# Substitutions in an antibody Fv against an ArsR family regulator

The target is an ArsR family transcriptional regulator from Euryarchaeota.

Target sequence: MKKETIDLFFSTKTLQIFLKMDEEDYVANIRHKVGCMYSYTTAKMRAFEKLGLVTSERKGRVVWYKLTDRGRVLREKLKDLVEG

Starting Fv, with each chain numbered sequentially: VH: QVQLQESGPGLVKPSETLSLTCTVSGGSISSSNVEWGWIRQPPGKGLEWIGSIDGSGFTPYNPSLKSRVTISVDTSKNQFSLKMNSMTAADTAVYYCARAEILDVDDDPDNVLFPVDYWGQGTLVTVSS VL: QSALTQPPSVSGAPGQRVAISCTGSSADIGYGDYVHWYQQLPRTAPKLLIYGNDNRPSGVPDRFSGSQSGTSASLVITGLQPEDEADYFCQSDDRLNLAVVFGTGTKVTVL

In silico complex, binder last:
């Protein structure tokens, strides 16, 4: 596992953002579900995209983020770790 | 120097469909950094967004109007249009077509502004029997 | 969709300062949603006055300024002039509900 990926997920809020996003979601909805700042959530979604865990596309007035196959696999592993 | 001009009927009967067209001059309707919209204002009252359309054809609508509104583009005529079904007296208003410029803040794709930088002159639509 | 709340009217003598507030129950003004302001002179279309809370488009006098603090945005007119008598509307993108929301409007009267 890359150091950048490890460093990113040592935050409880980062885990909550990644675990609570829908398959396809937008920042305003994610931050509302997690209870964190808009800019913080945006920064984390951008970091996930750099790591290949999500992709993004502007649809209308907002940017939509969608889990990649790698993102789904990592999310299932993180769910197992957190719950176990 | 972009100019917007509404055209369409000033009088519509209850239950009928309103059809308005906005003609764009001094700029292209296919521009990728703008969004085209419809906004209305009942006499003596405030502004209400109806919906928008962007260069990719995505059409967000006001949730309270969504079931009876359609916005479309005719690129060959440099026009966009509003159709609103089932008109009632509550729909009597001045209807504006509008352009919003898409502006990045700090090169952040999630931090984008949509100020309305051009308005048409407005056209009064009265719904009366 | 809830409109953003503005005072219905404000007034001032020429040369004075007036301020217009804009607050919203459904908009996240304090959480990163930006506010734009429009001036509507009598019997005319609105025109953009301030965008992104505090940016003035070219051609707008510097006596108009905008700001955001907490969950509220504000438009300030200093050095009030007779031609500033108009209706003023704020607007925000309600990114949570994927909608555009305008304020209820404020009539500025110059005494």

All structures here are computer models, and every effect on binding is predicted from them rather than measured.

## Round 1

Problem: Is VL L96→F expected to increase the affinity of the Fv for the target?

Solution: No; little change is expected, and the starting design remains the reference, the best design so far. In CDR-L3, L96 rests against the target's H32 and hydrogen-bonds through its backbone to target Y26. Phenylalanine keeps both interactions and extends to the helical residues A28 and N29, while VH D110 gains a salt bridge with target R46. There seems to be room for a ring, but filling it brings no clear benefit.

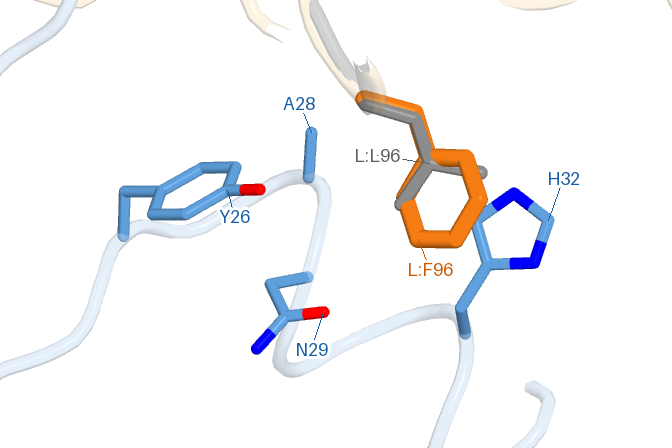
VL L96→F beside target Y26, A28, N29 and H32, with the old side chain gray, the new one orange and the target's residues blue. Dashes in these pictures mark polar contacts in a single prediction; the text follows the consensus of the predictions, so the two can differ.

## Round 2

Problem: Where does the VH D110→V / VL Y31→E / VL R95→Y variant stand relative to the reference in predicted binding?

Solution: Behind it, so the variant is dropped. In the reference, VH D110 in CDR-H3 touches the target's T42, V63 and Y65 and hydrogen-bonds to Y65. VL Y31 lies against target R31, and VL R95 contacts and hydrogen-bonds to target Y38. The variant cannot be placed reliably on the target, so its contacts are unknown and no single substitution can be blamed.

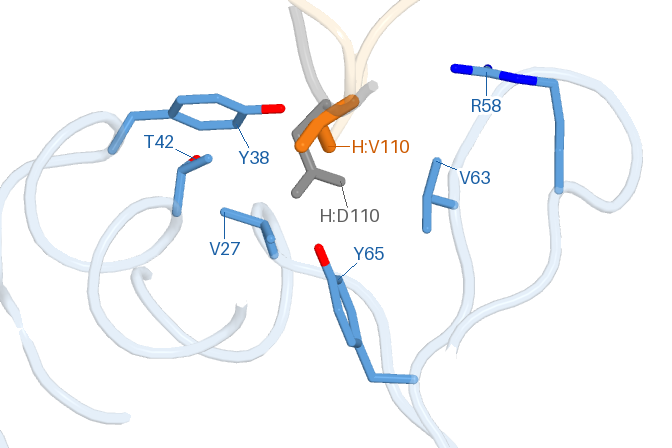
VH D110→V with target V27, Y38, T42, R58, V63 and Y65.

## Round 3

Problem: For binding to the target, is VH D110→L a predicted upgrade or downgrade?

Solution: A downgrade, and D110 stays. Again the model finds no dependable binding arrangement. Leucine could in principle suit the target's V63, but it cannot reproduce the aspartate's hydrogen bond to target Y65. This suggests that the position needs more than a greasy side chain.

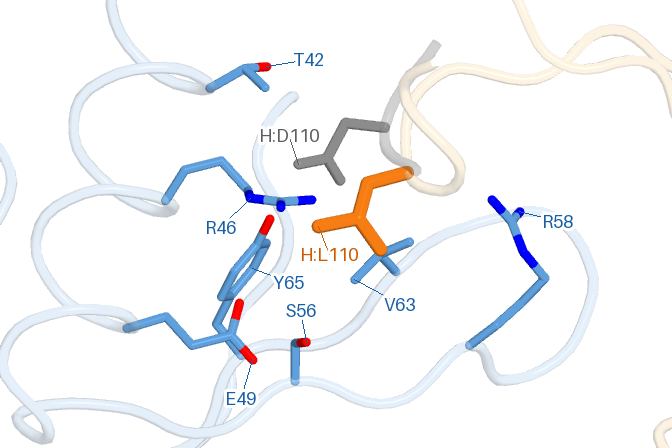
VH D110→L, overlaid on the reference's pose, near target T42, R46, V63 and Y65.

## Round 4

Problem: Is VH F114→W / VL L96→Y predicted to compromise binding relative to the reference?

Solution: Yes, it is, and neither substitution is kept. VH F114 in CDR-H3 lies against the target's R61, while VL L96 meets target Y26 and H32. Both side chains grow, and the modelled complex becomes too uncertain to read. Since position 96 tolerates a ring in round 1, crowding by tryptophan near R61 is plausible, but the pair does not separate the two effects.

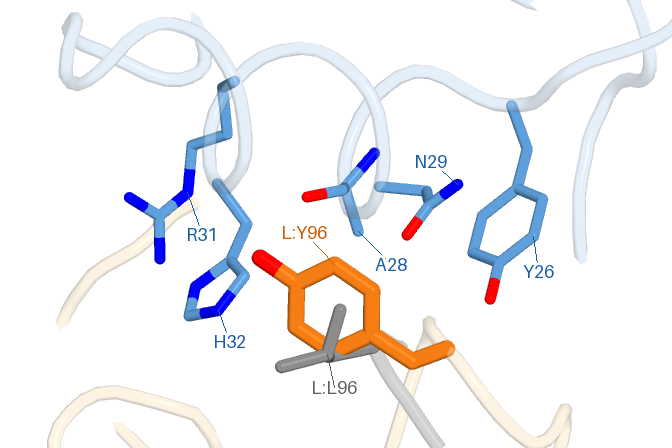
VL L96→Y, overlaid on the reference's pose, near target Y26, A28, N29, R31 and H32.

## Round 5

Problem: Would the VH V112→E variant be expected to bind less well than the reference?

Solution: No, about as well, and the reference is unchanged. V112 in CDR-H3 only grazes the target's R58, whereas glutamate lies along it and forms a salt bridge. Meanwhile, VL V100 loses contact with target R61. That loss, or the cost of stripping water from the charges, may cancel the gain.

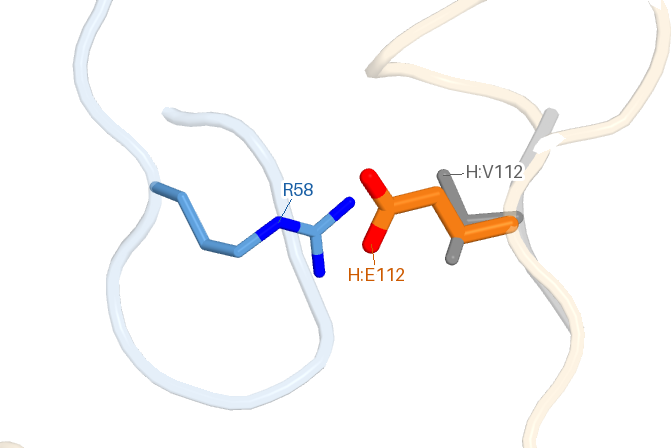
VH V112→E beside target R58.

## Round 6

Problem: Is VL L96→Q expected to increase affinity for the target?

Solution: No; a decrease is expected, so L96 stays. Leucine offers a nonpolar surface to the target's H32, and with glutamine there is no trustworthy pose to inspect. Given the tolerance for phenylalanine, this spot probably prefers a hydrophobic or aromatic surface to a flexible amide.

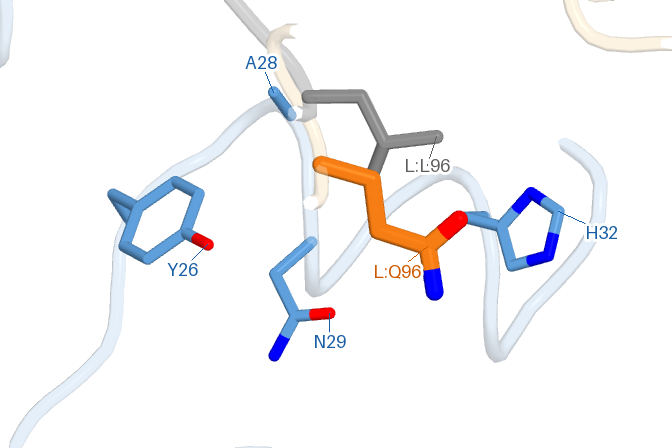
VL L96→Q with target Y26, A28, N29 and H32.

## Round 7

Problem: Where do the predictions place VH D110→E relative to the reference?

Solution: Far ahead, and this variant becomes the reference. Aspartate touches the target's T42, V63 and Y65 and hydrogen-bonds to Y65. Glutamate stays against V63 but now contacts and hydrogen-bonds to target Y38. The charge is unchanged, so the likely advantage is reach: an extra methylene lets the carboxylate find a different partner.

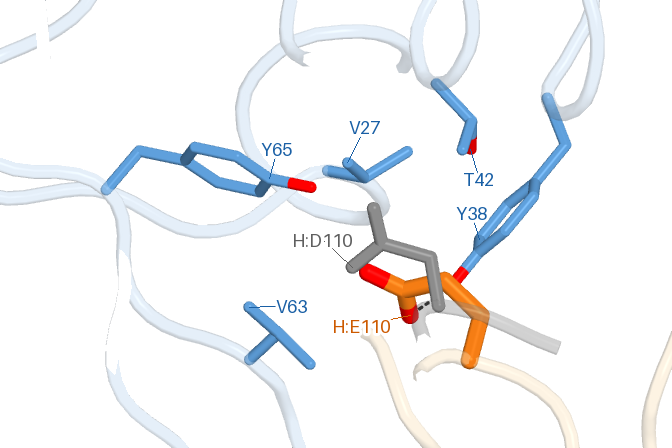
VH D110→E among target V27, Y38, T42, V63 and Y65.

## Round 8

Problem: Is VH E110→Q / VL Y31→F / VL L98→I an upgrade or a downgrade in modelled binding?

Solution: A large downgrade, and it is discarded. VH Q110 keeps the target's V63 but leaves Y38, hydrogen-bonding to Y65 instead. VL Y31, which touches target Y38 in this reference, has no lasting contact as phenylalanine. VL I98 meets target Y26, V62 and W64 just as leucine does.

Elsewhere, VL D28 gains a salt bridge with target R31, and VH P109 loses its backbone hydrogen bond to target R58. The retreat from Y38 may matter, though the substitutions cannot be judged separately.

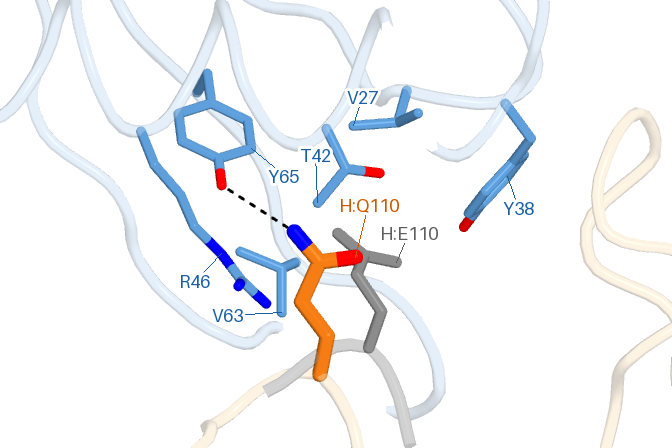
VH E110→Q among target V27, Y38, T42, R46, V63 and Y65.

## Round 9

Problem: Does VH E35→N compromise predicted binding?

Solution: Yes, it does, and E35 is retained. This CDR-H1 glutamate lies against the target's loop residue R61 and forms a salt bridge with it. The shorter, neutral asparagine merely brushes target G60. New contacts from VH I102, VH P109 and VL D93 to target R58, R46 and R61, respectively, apparently cannot replace the charge pair.

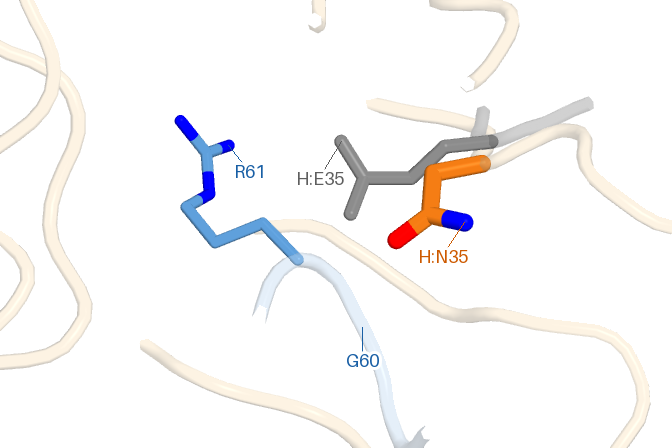
VH E35→N beside target G60 and R61.

## Round 10

Problem: Would the VL L98→F variant be expected to bind less well than the reference?

Solution: Yes, much less well, so L98 stays. Phenylalanine in this CDR-L3 position still meets the target's Y26, V62 and W64, and adds a backbone hydrogen bond to target R61. However, the Fv shifts. In CDR-H2, VH D54 loses its hydrogen bond to the backbone of target G60, and VH F58 leaves target K59 and G60.

VH E110 gains a hydrogen bond to target Y65 and VL D28 a salt bridge to target R31, without rescuing the result. The ring may be too bulky to fit unless the whole Fv moves.

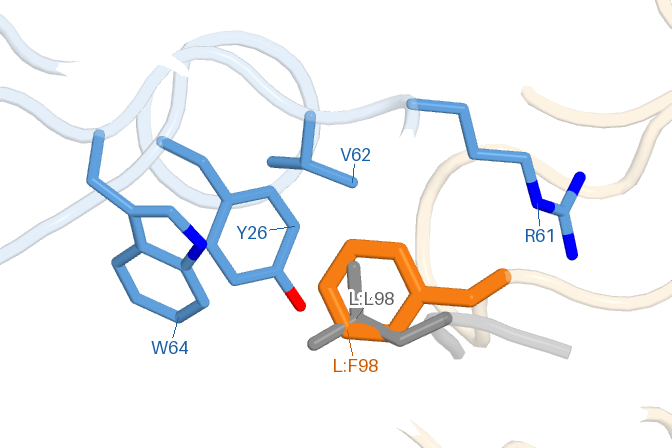
VL L98→F among target Y26, R61, V62 and W64.

## Round 11

Problem: With VH E110 in place, is VL L96→F expected to increase affinity?

Solution: No; essentially no change is expected, and the reference stands. As in round 1, the ring adds the target's A28 and N29 to the existing Y26 and H32 interactions. VL D28 also engages target R31 and H32, but VH D54 loses its hydrogen bond to target G60. Gains on one side may be offset on the other.

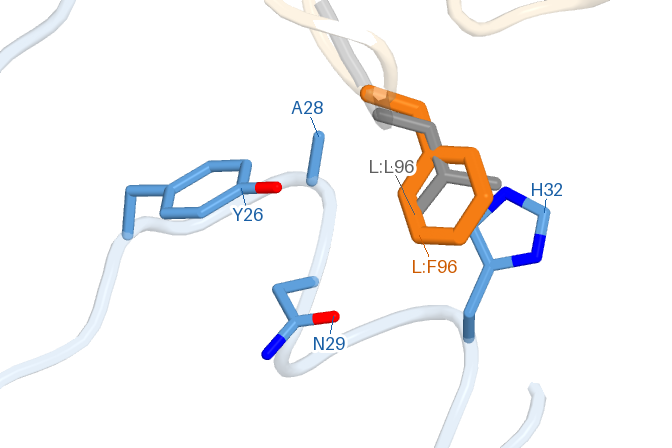
VL L96→F with target Y26, A28, N29 and H32.

## Round 12

Problem: Where does VH N33→R / VL G30→D stand against the reference in predicted binding?

Solution: Ahead, and both substitutions are carried forward. Neither position, in CDR-H1 and CDR-L1 respectively, touches the target consistently before or after, and VH D104 even loses a salt bridge with target R58. The contacts do not explain this gain. Loop shape or longer-range electrostatics might contribute.

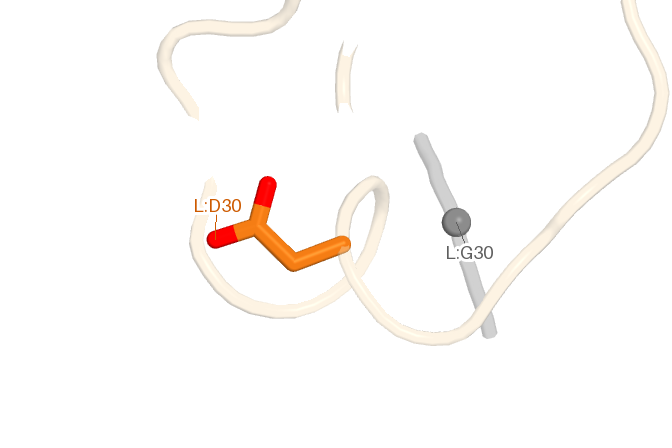
VL G30→D, with the earlier Fv overlaid on the new pose and no target residue near enough to draw.

## Round 13

Problem: Is VH D54→S / VH E110→F a predicted upgrade or downgrade?

Solution: A large downgrade, and it is rejected. VH S54 gives up the hydrogen bond to the target's G60 backbone and only skims K59 and G60. VH E110, which in this reference touches target V27, Y38, T42 and V63, loses its Y38 hydrogen bond on becoming a ring that lies against T42, R46, V63 and Y65.

VH E35 gains contacts with target G60 and R61, but VL D93 loses its R61 salt bridge, and VH R33 approaches the like-charged target R58. Either substitution could drive this reshuffling.

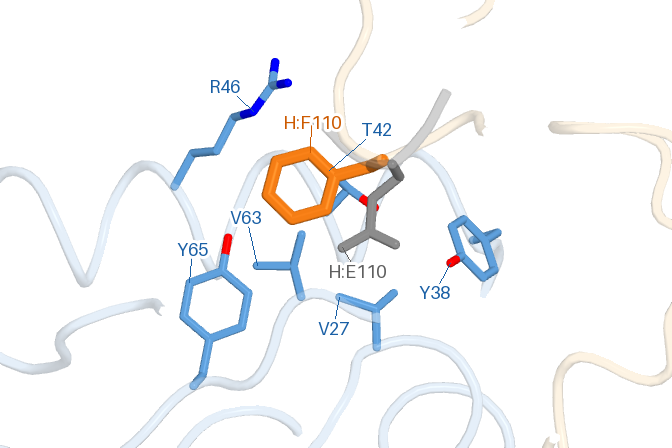
VH E110→F among target V27, Y38, T42, R46, V63 and Y65.

## Round 14

Problem: Is VH E110→F alone predicted to compromise binding?

Solution: Yes, severely, so E110 stays. Phenylalanine keeps the target's T42 and V63 but loses V27 and Y38, including the hydrogen bond. VL L98 also loses target W64. This substitution is enough for a large predicted loss, leaving the role of VH D54→S unresolved. As with leucine, a nonpolar side chain seems a poor replacement for the acid.

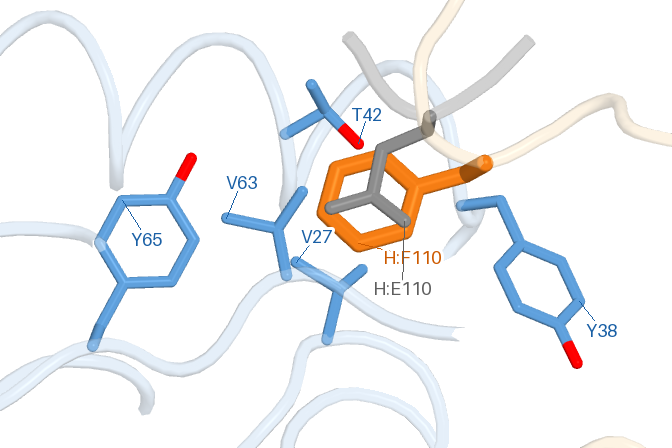
VH E110→F with target V27, Y38, T42, V63 and Y65.

## Round 15

Problem: Would VH D54→S / VH E110→D / VH V112→I be expected to bind less well than the reference?

Solution: Yes, far less well, and none is kept. VH S54 again lacks the hydrogen bond to the target's G60. VH D110 only grazes its neighbours and makes no hydrogen bond to target Y38, while VH I112 loosens valine's contact with target R58.

VL L98 gains a backbone hydrogen bond to target R61, but VL D93 loses its salt bridge and VL V100 its contact there, and VL R95 loses its hydrogen bond to target Y38. Shortening residue 110 reverses round 7 and probably contributes.

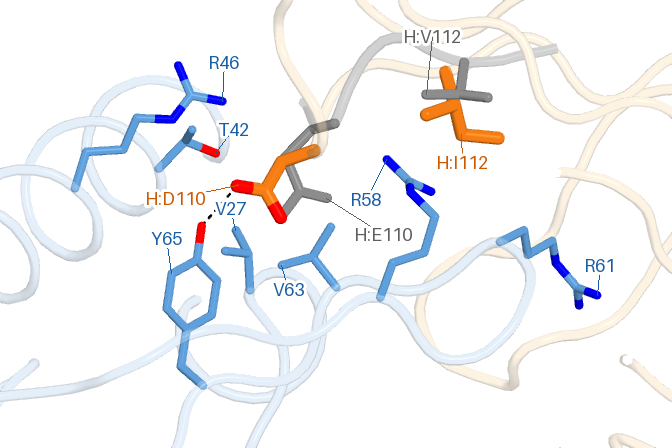
VH E110→D / VH V112→I near target T42, R58, R61, V63 and Y65.

## Round 16

Problem: Is VH F114→Q / VL Y31→W / VL L96→Y expected to increase affinity?

Solution: Yes, an increase is expected, and this variant becomes the reference. VH F114 simply rests against the target's R61, whereas Q114 also hydrogen-bonds to it through both side chain and backbone. VL Y96 keeps the Y26 and H32 interactions and adds target A28 and N29. VL W31 gives up tyrosine's contacts with target R31 and Y38.

VH F58 gains target W64, VL D30 gains A28, and VL D93 sits closer against R61. Conversely, VH E35 loses close packing with R61, while VH E110 loses its packing with target Y38 and VL R95 its hydrogen bond there. Glutamine's amide is a natural partner for arginine, but no variant isolates its contribution.

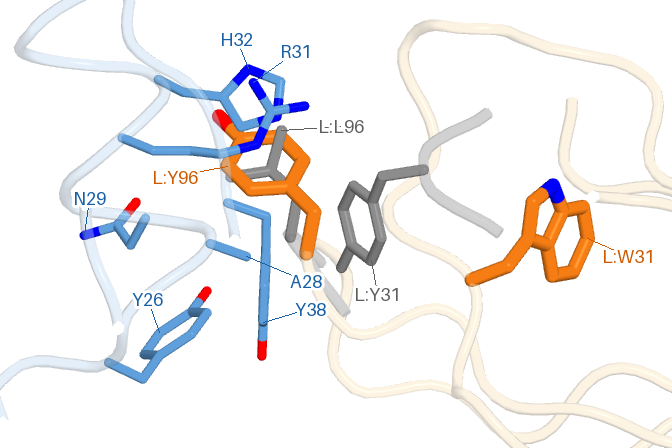
VL L96→Y / VL Y31→W near target Y26, A28, N29, R31, H32 and Y38.

## Round 17

Problem: Where does VL D93→I stand relative to the reference in predicted binding?

Solution: Far behind, so D93 stays. Isoleucine in this CDR-L3 position still touches the target's R61 but cannot form the salt bridge. VH Q114 loses its backbone hydrogen bond to R61, VH D108 its salt bridge with target R46, and VH F58 its contact with target K59. VH R33 also nears the like-charged target R58. New R61 contacts from VH V112 and VL L98 do not compensate, suggesting that this arginine needs the opposing charge.

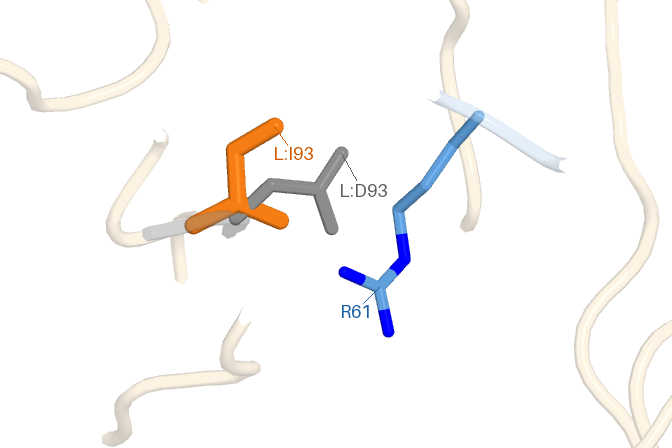
VL D93→I beside target R61.

## What the target wants from a binder

The best design is that of round 16, carrying VH N33→R / D110→E / F114→Q and VL G30→D / Y31→W / L96→Y. It is predicted to bind far better than the starting Fv, and its interface is modelled with confidence.

Final sequence: VH: QVQLQESGPGLVKPSETLSLTCTVSGGSISSSRVEWGWIRQPPGKGLEWIGSIDGSGFTPYNPSLKSRVTISVDTSKNQFSLKMNSMTAADTAVYYCARAEILDVDDDPENVLQPVDYWGQGTLVTVSS VL: QSALTQPPSVSGAPGQRVAISCTGSSADIDWGDYVHWYQQLPRTAPKLLIYGNDNRPSGVPDRFSGSQSGTSASLVITGLQPEDEADYFCQSDDRYNLAVVFGTGTKVTVL

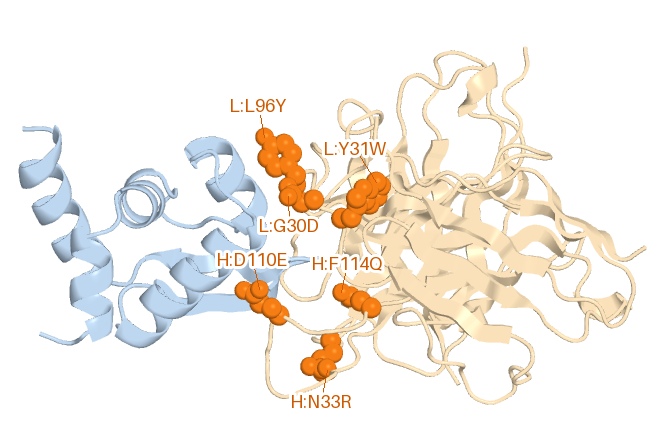
The final complex, with the target pale blue, the Fv pale orange and side chains that differ from the start as orange spheres.

The predictions favor surrounding the target's R61 with acidic and polar partners. VH E35 and VL D93 form salt bridges with it, and replacing either is unfavorable. VH Q114 adds hydrogen bonds and VL V100 a nonpolar flank. Alongside, VH D54 hydrogen-bonds to the backbone of target G60, and VH F58 covers K59, G60 and W64.

At VH 110 they favor glutamate, the only single substitution to give a predicted gain. Its Y38 hydrogen bond may not be the whole reason, since in the final model it touches target V63 and hydrogen-bonds through its backbone to R58. Nearby, VH D108 pairs with target R46 and VH V112 rests on R58.

In VL, they favor leucine at 98 against target Y26, V62 and W64, and accept leucine or an aromatic ring at 96 beside H32. VL R95 lies against target Y38 and V62. VL D30, though out of contact when introduced, ends up with a salt bridge to target R31 and a hydrogen bond to H32.

The predictions argue against removing the acids around target R61, placing nonpolar side chains at VH 110, enlarging VL 98 to phenylalanine, or putting glutamine at VL 96. An added contact helps little if the rest of the interface has to give way for it.